# A Minibinder on an ArpU Family Phage Regulator, Mutant by Mutant

The target is an ArpU family phage packaging/lysis transcriptional regulator from Schleiferilactobacillus harbinensis, and the sequence used may be one domain of it.

Target sequence: MGIVPCRGVFVSRRRKGNMDVVKINTLHNMIDMKKTAANAEELLLDYRHRYALTKRNLFALRSPQLDGMPHGNDPHGLEDRIARVMDKDMAINGLDSATYVKQCDEVLAAMPDEEHRTILKLSYFIPVPITNEMIMNRLNMGSSAYYRHRRIALVEFAELWPPAPLELLVYRSEKGE

The site on the target is mostly helical. One stretch supplies H28, N29, M33, K34 and E41, and another supplies N132, S143, S144, Y147, R148, R150, R151 and I152. Loops add G8, F10, M19, I24, I31, D32 and R172. The surface is therefore rich in positive charge, with greasy patches and small polar residues in between.

The binder is a 74-residue minibinder. Each mutant below is compared with the parent sequence, meaning the best design so far, which at first is this one.

Starting binder: MTRDEKVRAIAEELYEELADSGLSRNQFIIAFFDHMGNTFDDFIEPGETPEEAYDAMWDIAEEVYDELEAERNA

Here is the predicted structure of the unmutated complex.
Amino acid sequence: MGIVPCRGVFVSRRRKGNMDVVKINTLHNMIDMKKTAANAEELLLDYRHRYALTKRNLFALRSPQLDGMPHGNDPHGLEDRIARVMDKDMAINGLDSATYVKQCDEVLAAMPDEEHRTILKLSYFIPVPITNEMIMNRLNMGSSAYYRHRRIALVEFAELWPPAPLELLVYRSEKGE
Amino acid sequence: MTRDEKVRAIAEELYEELADSGLSRNQFIIAFFDHMGNTFDDFIEPGETPEEAYDAMWDIAEEVYDELEAERNA
């Protein structure tokens, strides 16, 4: 007996992780999973760059200031430098890099499924990304199972991501367009 | 038969098997890929990455569900 049809629940004779997917599926019923996952991926593809910006911003605040240079007695040189760094940083996706990195880290940590966390961590968070094939092999997953879990993981990330200022969830229209 | 036609046929047969079970759109698509299991690899086209194949088959499963649900509820 392969698939047992059940209202709102996938029941598999393989008897593992399926129950976690079932809990998430109740919320997912209104969500366009492909578009939502694409939004989450687009956000996460910036993680390594934004992390580097957090280090770059710290170095800029510790280094000699160009704008504190010989235009005389600028009593607000440090404050002006901080403001320019923050303004430039805020122009990227509406969040400064430190807030972005912290939120990504916190959302990942809040995800309940260890396998989903591992897929996202290896894909987007470690300093040197590894390929989808390498992740599949590391987790002993076939392609269909891997890409299914990856899409679910991205949607779970999006569901936990704060809705303002950047909403990742995409809902189906009434017609499903 | 093309890859898309073969995959569509599989999804249509699964829909008919599961139509009375009350699955949502997303639950059906997930059930479809669970049903495909390891045979998924057989439907990857030459020159296509596994991720590209996955997206193409996701679209097919969506289309099947949407078309057959519309017919059922008409």

In the starting model, binder helix 4 lies along the target's basic residues: E51 pairs with R150, D55 with R151 and D59 with K34, while Y54 and W58 add aromatic surface. Binder helix 2 brings N26, I30, F33 and D34. All structures and all effects on binding described here are computed with a structure prediction model; none is measured.

Mutant 1. On the matter of N26→S, G37→Y and D41→N together, binding is predicted to suffer badly, so the parent sequence stays. In the parent, the side chain of N26 on helix 2 hydrogen-bonds to the backbone of target H28 and I31 and rests on M33. G37, in a loop, only grazes S144, and D41 on helix 3 hydrogen-bonds to S143. The model cannot place this mutant reliably, so its new contacts are unknown. One possible reason is that serine is too short to replace asparagine's reach, but the three swaps are not separated.

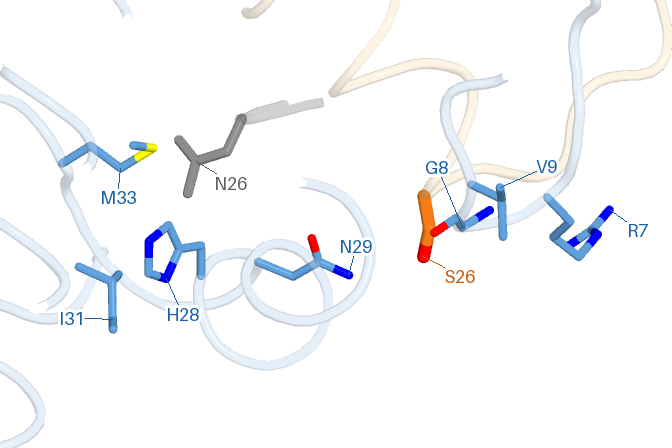
Binder N26→S laid onto the earlier pose, near target H28, I31 and M33, with the old side chain gray, the new one orange and the target's residues blue. Throughout, dashed lines are the polar contacts of just the one model drawn; the text goes by what most predictions agree on, which may be fewer bonds.

Mutant 2. For the binder carrying G37→M, D55→Y and D59→W, the predicted association with the target is strongly disfavored relative to the parent sequence, which is kept. D55 and D59 both sit on helix 4. In the parent, D55 forms a salt bridge with target R151 and lies against K34, and D59 forms one with K34. No trustworthy placement emerges for the mutant. The likely problem is that two negative charges facing a basic surface are replaced by uncharged aromatics, though G37→M may contribute.

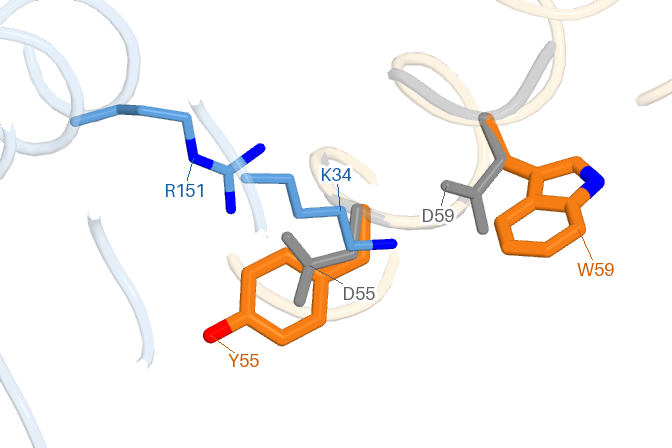
Binder D55→Y and D59→W laid onto the earlier pose, beside target K34 and R151.

Mutant 3. What is modeled in this case is S24→G with Y54→E, and the pair appears to impair binding to the target; the parent sequence stands. Y54, on helix 4, lies across target Y147, R148 and R151. Glutamate keeps Y147 and gains a salt bridge with R151, but gives up R148. G24, in its loop, keeps only a slight touch on N29 where S24 sat firmly. The binder also shifts, and D41 loses its hydrogen bond to S143. A plausible reading is that one new charge pair does not repay the lost aromatic surface.

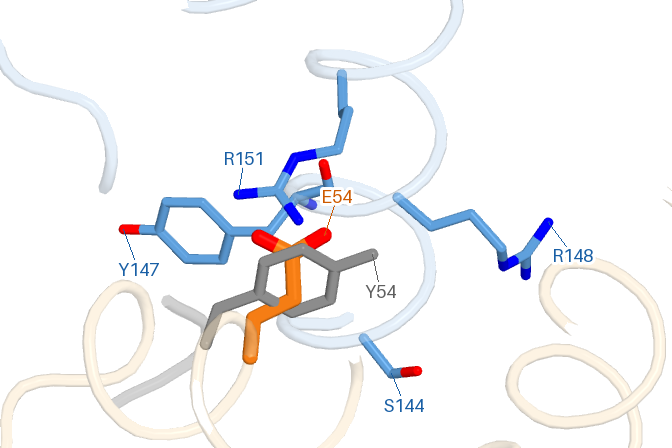
Binder Y54→E among target Y147, R148 and R151.

Mutant 4. L23→F with F33→W is predicted to be unfavorable for binding, and the parent sequence is retained. L23, in a loop, has no steady target contact, whereas F23 reaches V21. On helix 2, the backbone of F33 hydrogen-bonds to target S144; W33 loses that bond and lies against R148 instead. The pose moves, and N26 and Y54 each gain a hydrogen bond to the target's backbone. Tryptophan's extra bulk may be what disturbs the fit at position 33, but the pair is tested only together.

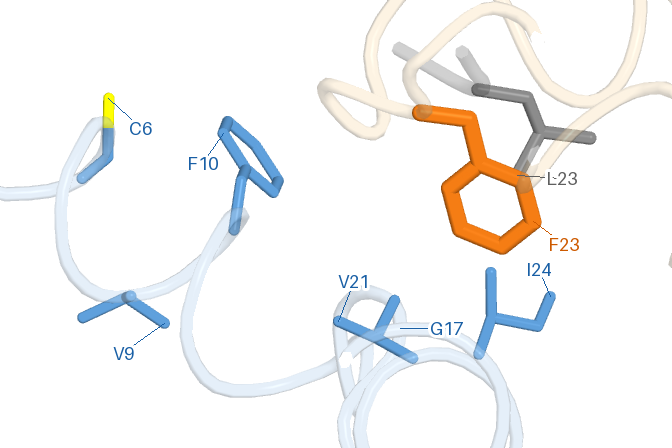
Binder L23→F near target V21 and I24.

Mutant 5. Carrying R25→K, I30→V and W58→F, the binder is expected to attach to the target far less firmly, so the parent sequence is unchanged. On helix 2, K25 keeps R25's contact with target R172 and also its like charge. I30 rests on R148 and I152, which the smaller V30 scarcely reaches. On helix 4, W58 covers M33, K34 and R151, while F58 keeps only R151. The shared theme is probably lost nonpolar surface, at position 30, position 58 or both.

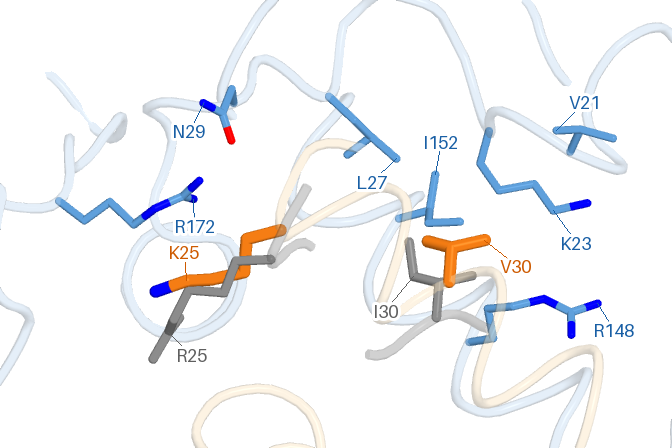
Binder R25→K and I30→V near target R148, I152 and R172.

Mutant 6. On the matter of R25→L and E51→T, binding is predicted to suffer, and the parent sequence remains in place. L25 still lies against target R172 and removes the like charge, but offers it no polar partner. On helix 4, E51 forms a salt bridge with R150 and rests on Y147, despite sitting near the like-charged E41. T51 loses the salt bridge and only brushes N132 and Y147. The missing charge pair is a reasonable suspect, though the swaps come together and the pose shifts.

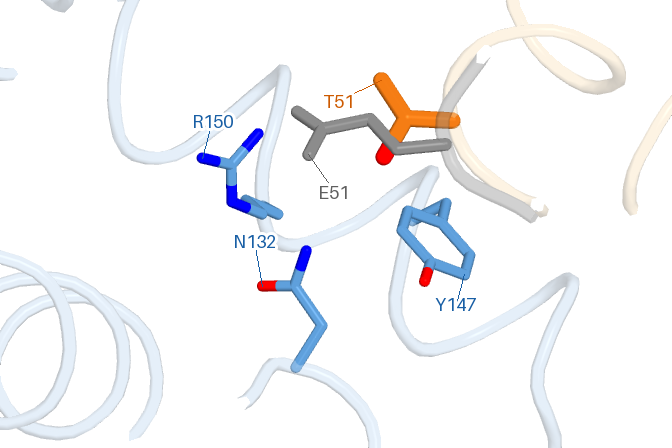
Binder E51→T beside target N132, Y147 and R150.

Mutant 7. For the binder carrying R25→Q, I30→L and D34→E, the predicted association with the target is favored over the parent sequence, and this mutant becomes the new parent. All three swaps are on helix 2. Q25 keeps its contact with target R172, adds a hydrogen bond to it and ends the clash of like charges. L30 holds R148 and I152 and adds M33. E34, by contrast, gives up D34's salt bridge with R148 for a slight touch. The gains at 25 and 30 probably outweigh that loss, but no single swap can claim the result.

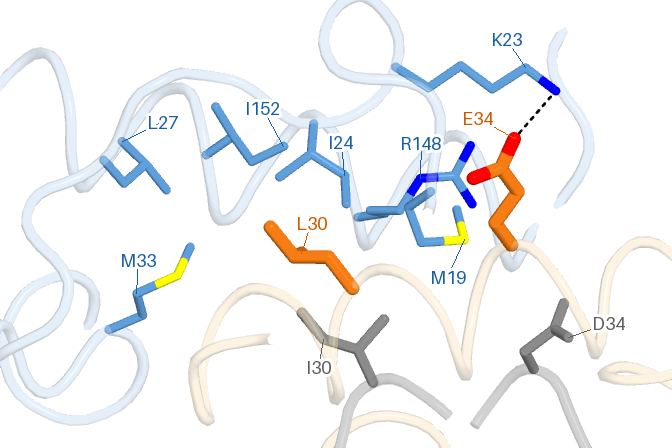
Binder I30→L and D34→E near target M33, R148 and I152.

Mutant 8. What is modeled in this case is L30→I, F40→Y and W58→F, and the trio appears to impair binding to the target severely; the parent sequence stays. I30 keeps target I152 but loses M33 and R148, although neighboring I29 picks up M33. On helix 3, Y40 retains F40's contacts with S143 and S144. F58 still meets M33, K34 and R151. The narrower reach at position 30 may matter, yet the listed contacts hardly account for so large a drop.

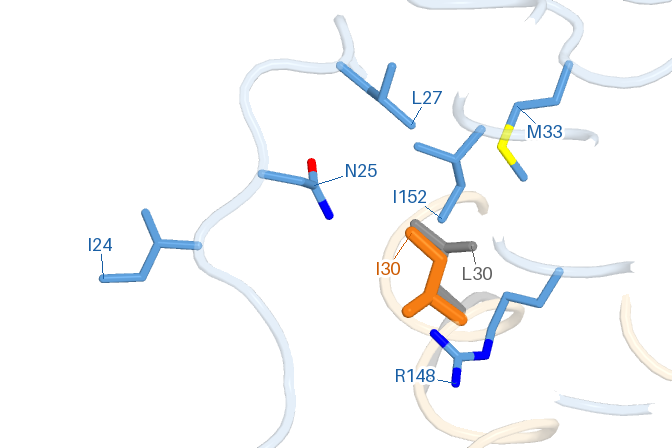
Binder L30→I near target M33, R148 and I152.

Mutant 9. E17→K, E51→K and E62→K together are predicted to be very unfavorable for binding, and the parent sequence is kept. E17, on helix 1, has no steady target contact. E51 pairs with target R150, while E62, farther along helix 4, sits near the like-charged D32. On charge alone, lysine at 62 might seem attractive, but the model finds no dependable arrangement for the mutant. A likely contributor is K51, which sets a positive charge against R150 in place of a matching negative one.

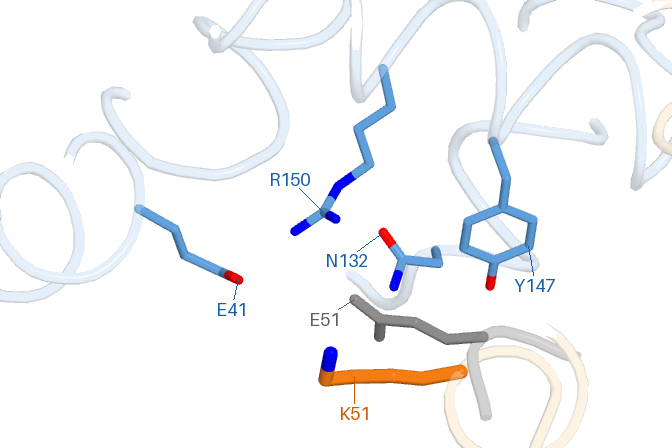
Binder E51→K laid onto the earlier pose, near target E41, Y147 and R150.

Mutant 10. Carrying D41→Y, E62→D and D66→K, the binder is expected to attach to the target far less firmly, so the parent sequence holds. D41 hydrogen-bonds to target S143 in the parent. E62→D keeps the negative charge near D32 on a shorter side chain, and D66 touches nothing on the target. The mutant's placement is too uncertain to read contacts from. Replacing a small acid with a bulky aromatic beside S143 is a plausible source of trouble, but it is not tested alone.

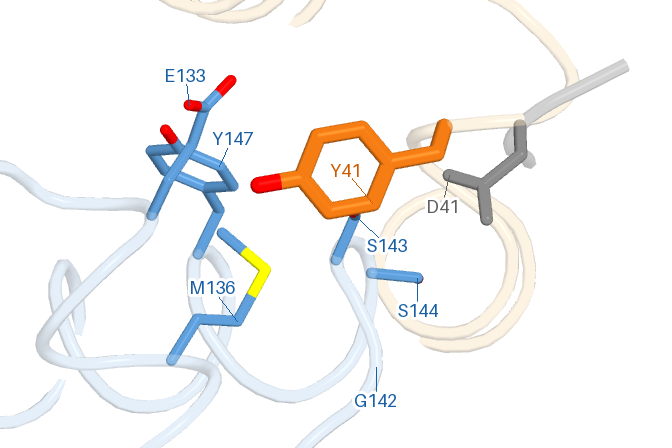
Binder D41→Y laid onto the earlier pose, near target S143, S144 and Y147.

Mutant 11. On the matter of Q27→E and Y54→F, binding is predicted to suffer badly, and the parent sequence is not replaced. Q27, on helix 2, rests on target I24, and Y54 covers Y147, R148 and R151. The mutant has no reliable pose. Phenylalanine keeps the aromatic ring, so the more suspect swap is perhaps Q27→E, which brings a charge to a nonpolar neighbor.

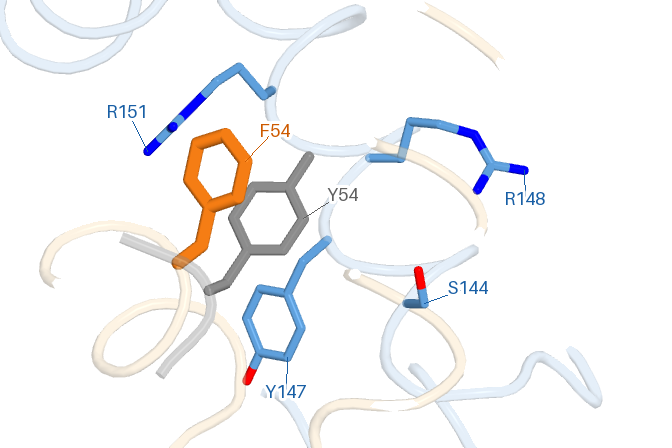
Binder Y54→F laid onto the earlier pose, among target Y147, R148 and R151.

Mutant 12. For the binder carrying N38→D and Y54→F, the predicted association with the target is favored over the parent sequence, and this mutant becomes the new parent. Position 38, on helix 3, has no steady target contact before or after. F54 keeps all of Y54's partners: target Y147, R148 and R151. The tyrosine hydroxyl therefore seems dispensable here. The pose shifts, but the contacts do not explain the gain, and the two swaps share it.

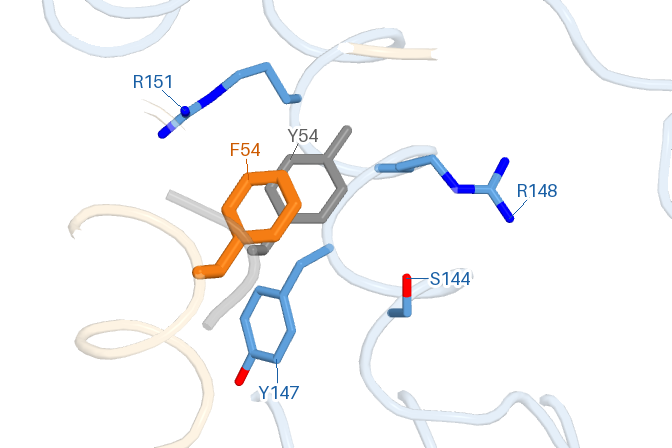
Binder Y54→F among target Y147, R148 and R151.

Mutant 13. What is modeled in this case is L18→M with D55→V, and the pair appears to impair binding to the target severely; the parent sequence stays. L18, on helix 1, has no steady target contact. D55 forms its salt bridge with target R151 and lies against K34. The model gives no settled pose for the mutant. Valine cannot supply the negative charge these basic neighbors favor, which probably hurts, as it may have with tyrosine at the same position.

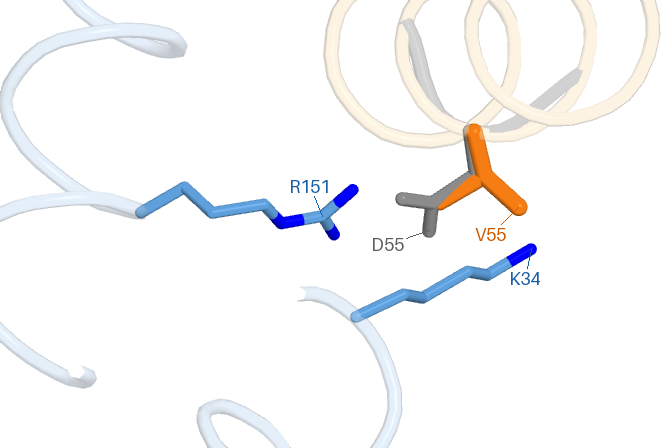
Binder D55→V laid onto the earlier pose, beside target K34 and R151.

Mutant 14. L23→F with F40→Y is predicted to be neutral for binding, so the parent sequence is retained. F23 finds no steady target contact, just like L23. Y40 rests on target S143 and S144 as F40 does. The pose shifts, yet the contacts at both positions are preserved, which fits the even result. The added hydroxyl at position 40 brings no visible benefit.

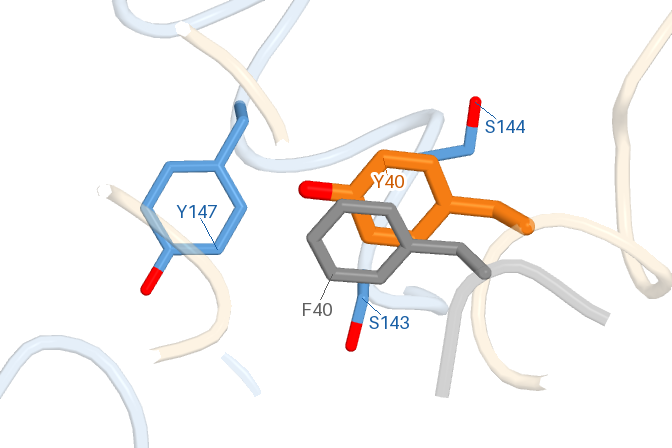
Binder F40→Y beside target S143 and S144.

Mutant 15. Carrying Q25→R and Q27→E, the binder is expected to attach to the target far less firmly, and the parent sequence stands. Q25 hydrogen-bonds to target R172 and lies against it; Q27 lightly touches G8 and N29. The mutant cannot be placed with confidence. Arginine at 25 probably restores the like-charge conflict with R172, while Q27→E again accompanies a steep predicted loss, still without being isolated.

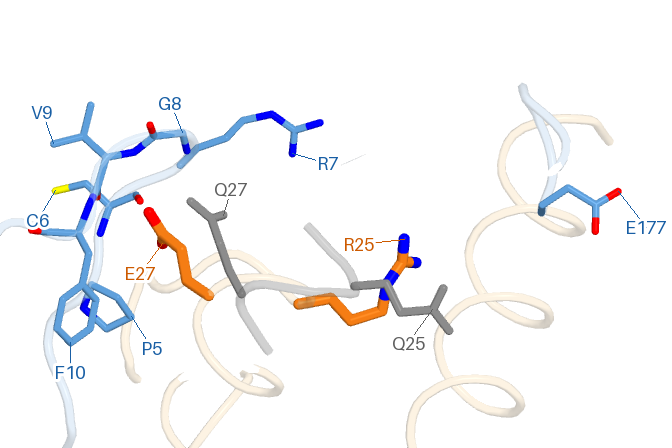
Binder Q25→R and Q27→E laid onto the earlier pose, near target G8 and F10.

The best design overall is therefore mutant 12, which carries R25→Q, I30→L, D34→E, N38→D and Y54→F. It is predicted to bind far better than the starting binder, with a confidently modeled interface.

Final binder: MTRDEKVRAIAEELYEELADSGLSQNQFILAFFEHMGDTFDDFIEPGETPEEAFDAMWDIAEEVYDELEAERNA

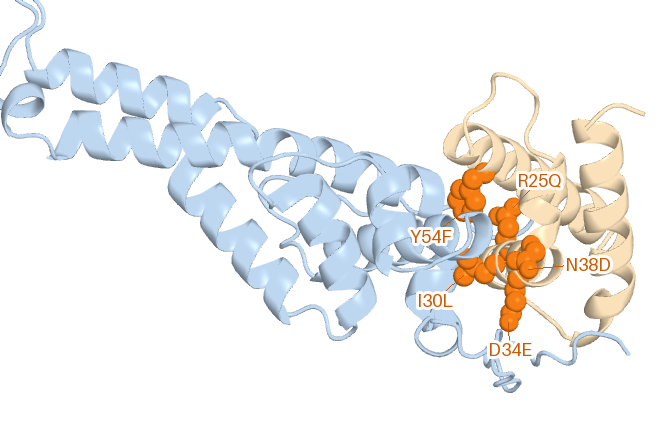
The whole final complex, with the target pale blue, the binder pale orange and the side chains changed from the start shown as orange spheres.

What does this target want from a binder? The predictions favor negative charge on helix 4, where E51, D55 and D59 meet target R150, R151 and K34; every mutant that removes one of these charges is predicted to lose, though always alongside another swap. Between them, position 54 wants a flat aromatic: phenylalanine serves, while glutamate appears in a losing pair. W58 is best left alone, since both mutants with phenylalanine there fall far behind, but position 30 changes in both as well.

On helix 2, position 25 favors an uncharged polar side chain that can bond to R172, and glutamine is the only replacement found in a winning mutant. Position 30 favors leucine, which reaches M33, R148 and I152. N26 deserves keeping for its bonds to the target's backbone, and Q27→E is best avoided, with the caution that neither position is tested alone. On helix 3, D41 suits S143, while position 40 seems to accept phenylalanine or tyrosine. Above all, the predictions advise against adding positive charge beside the target's arginines, or trading a well-paired acid for a greasy side chain.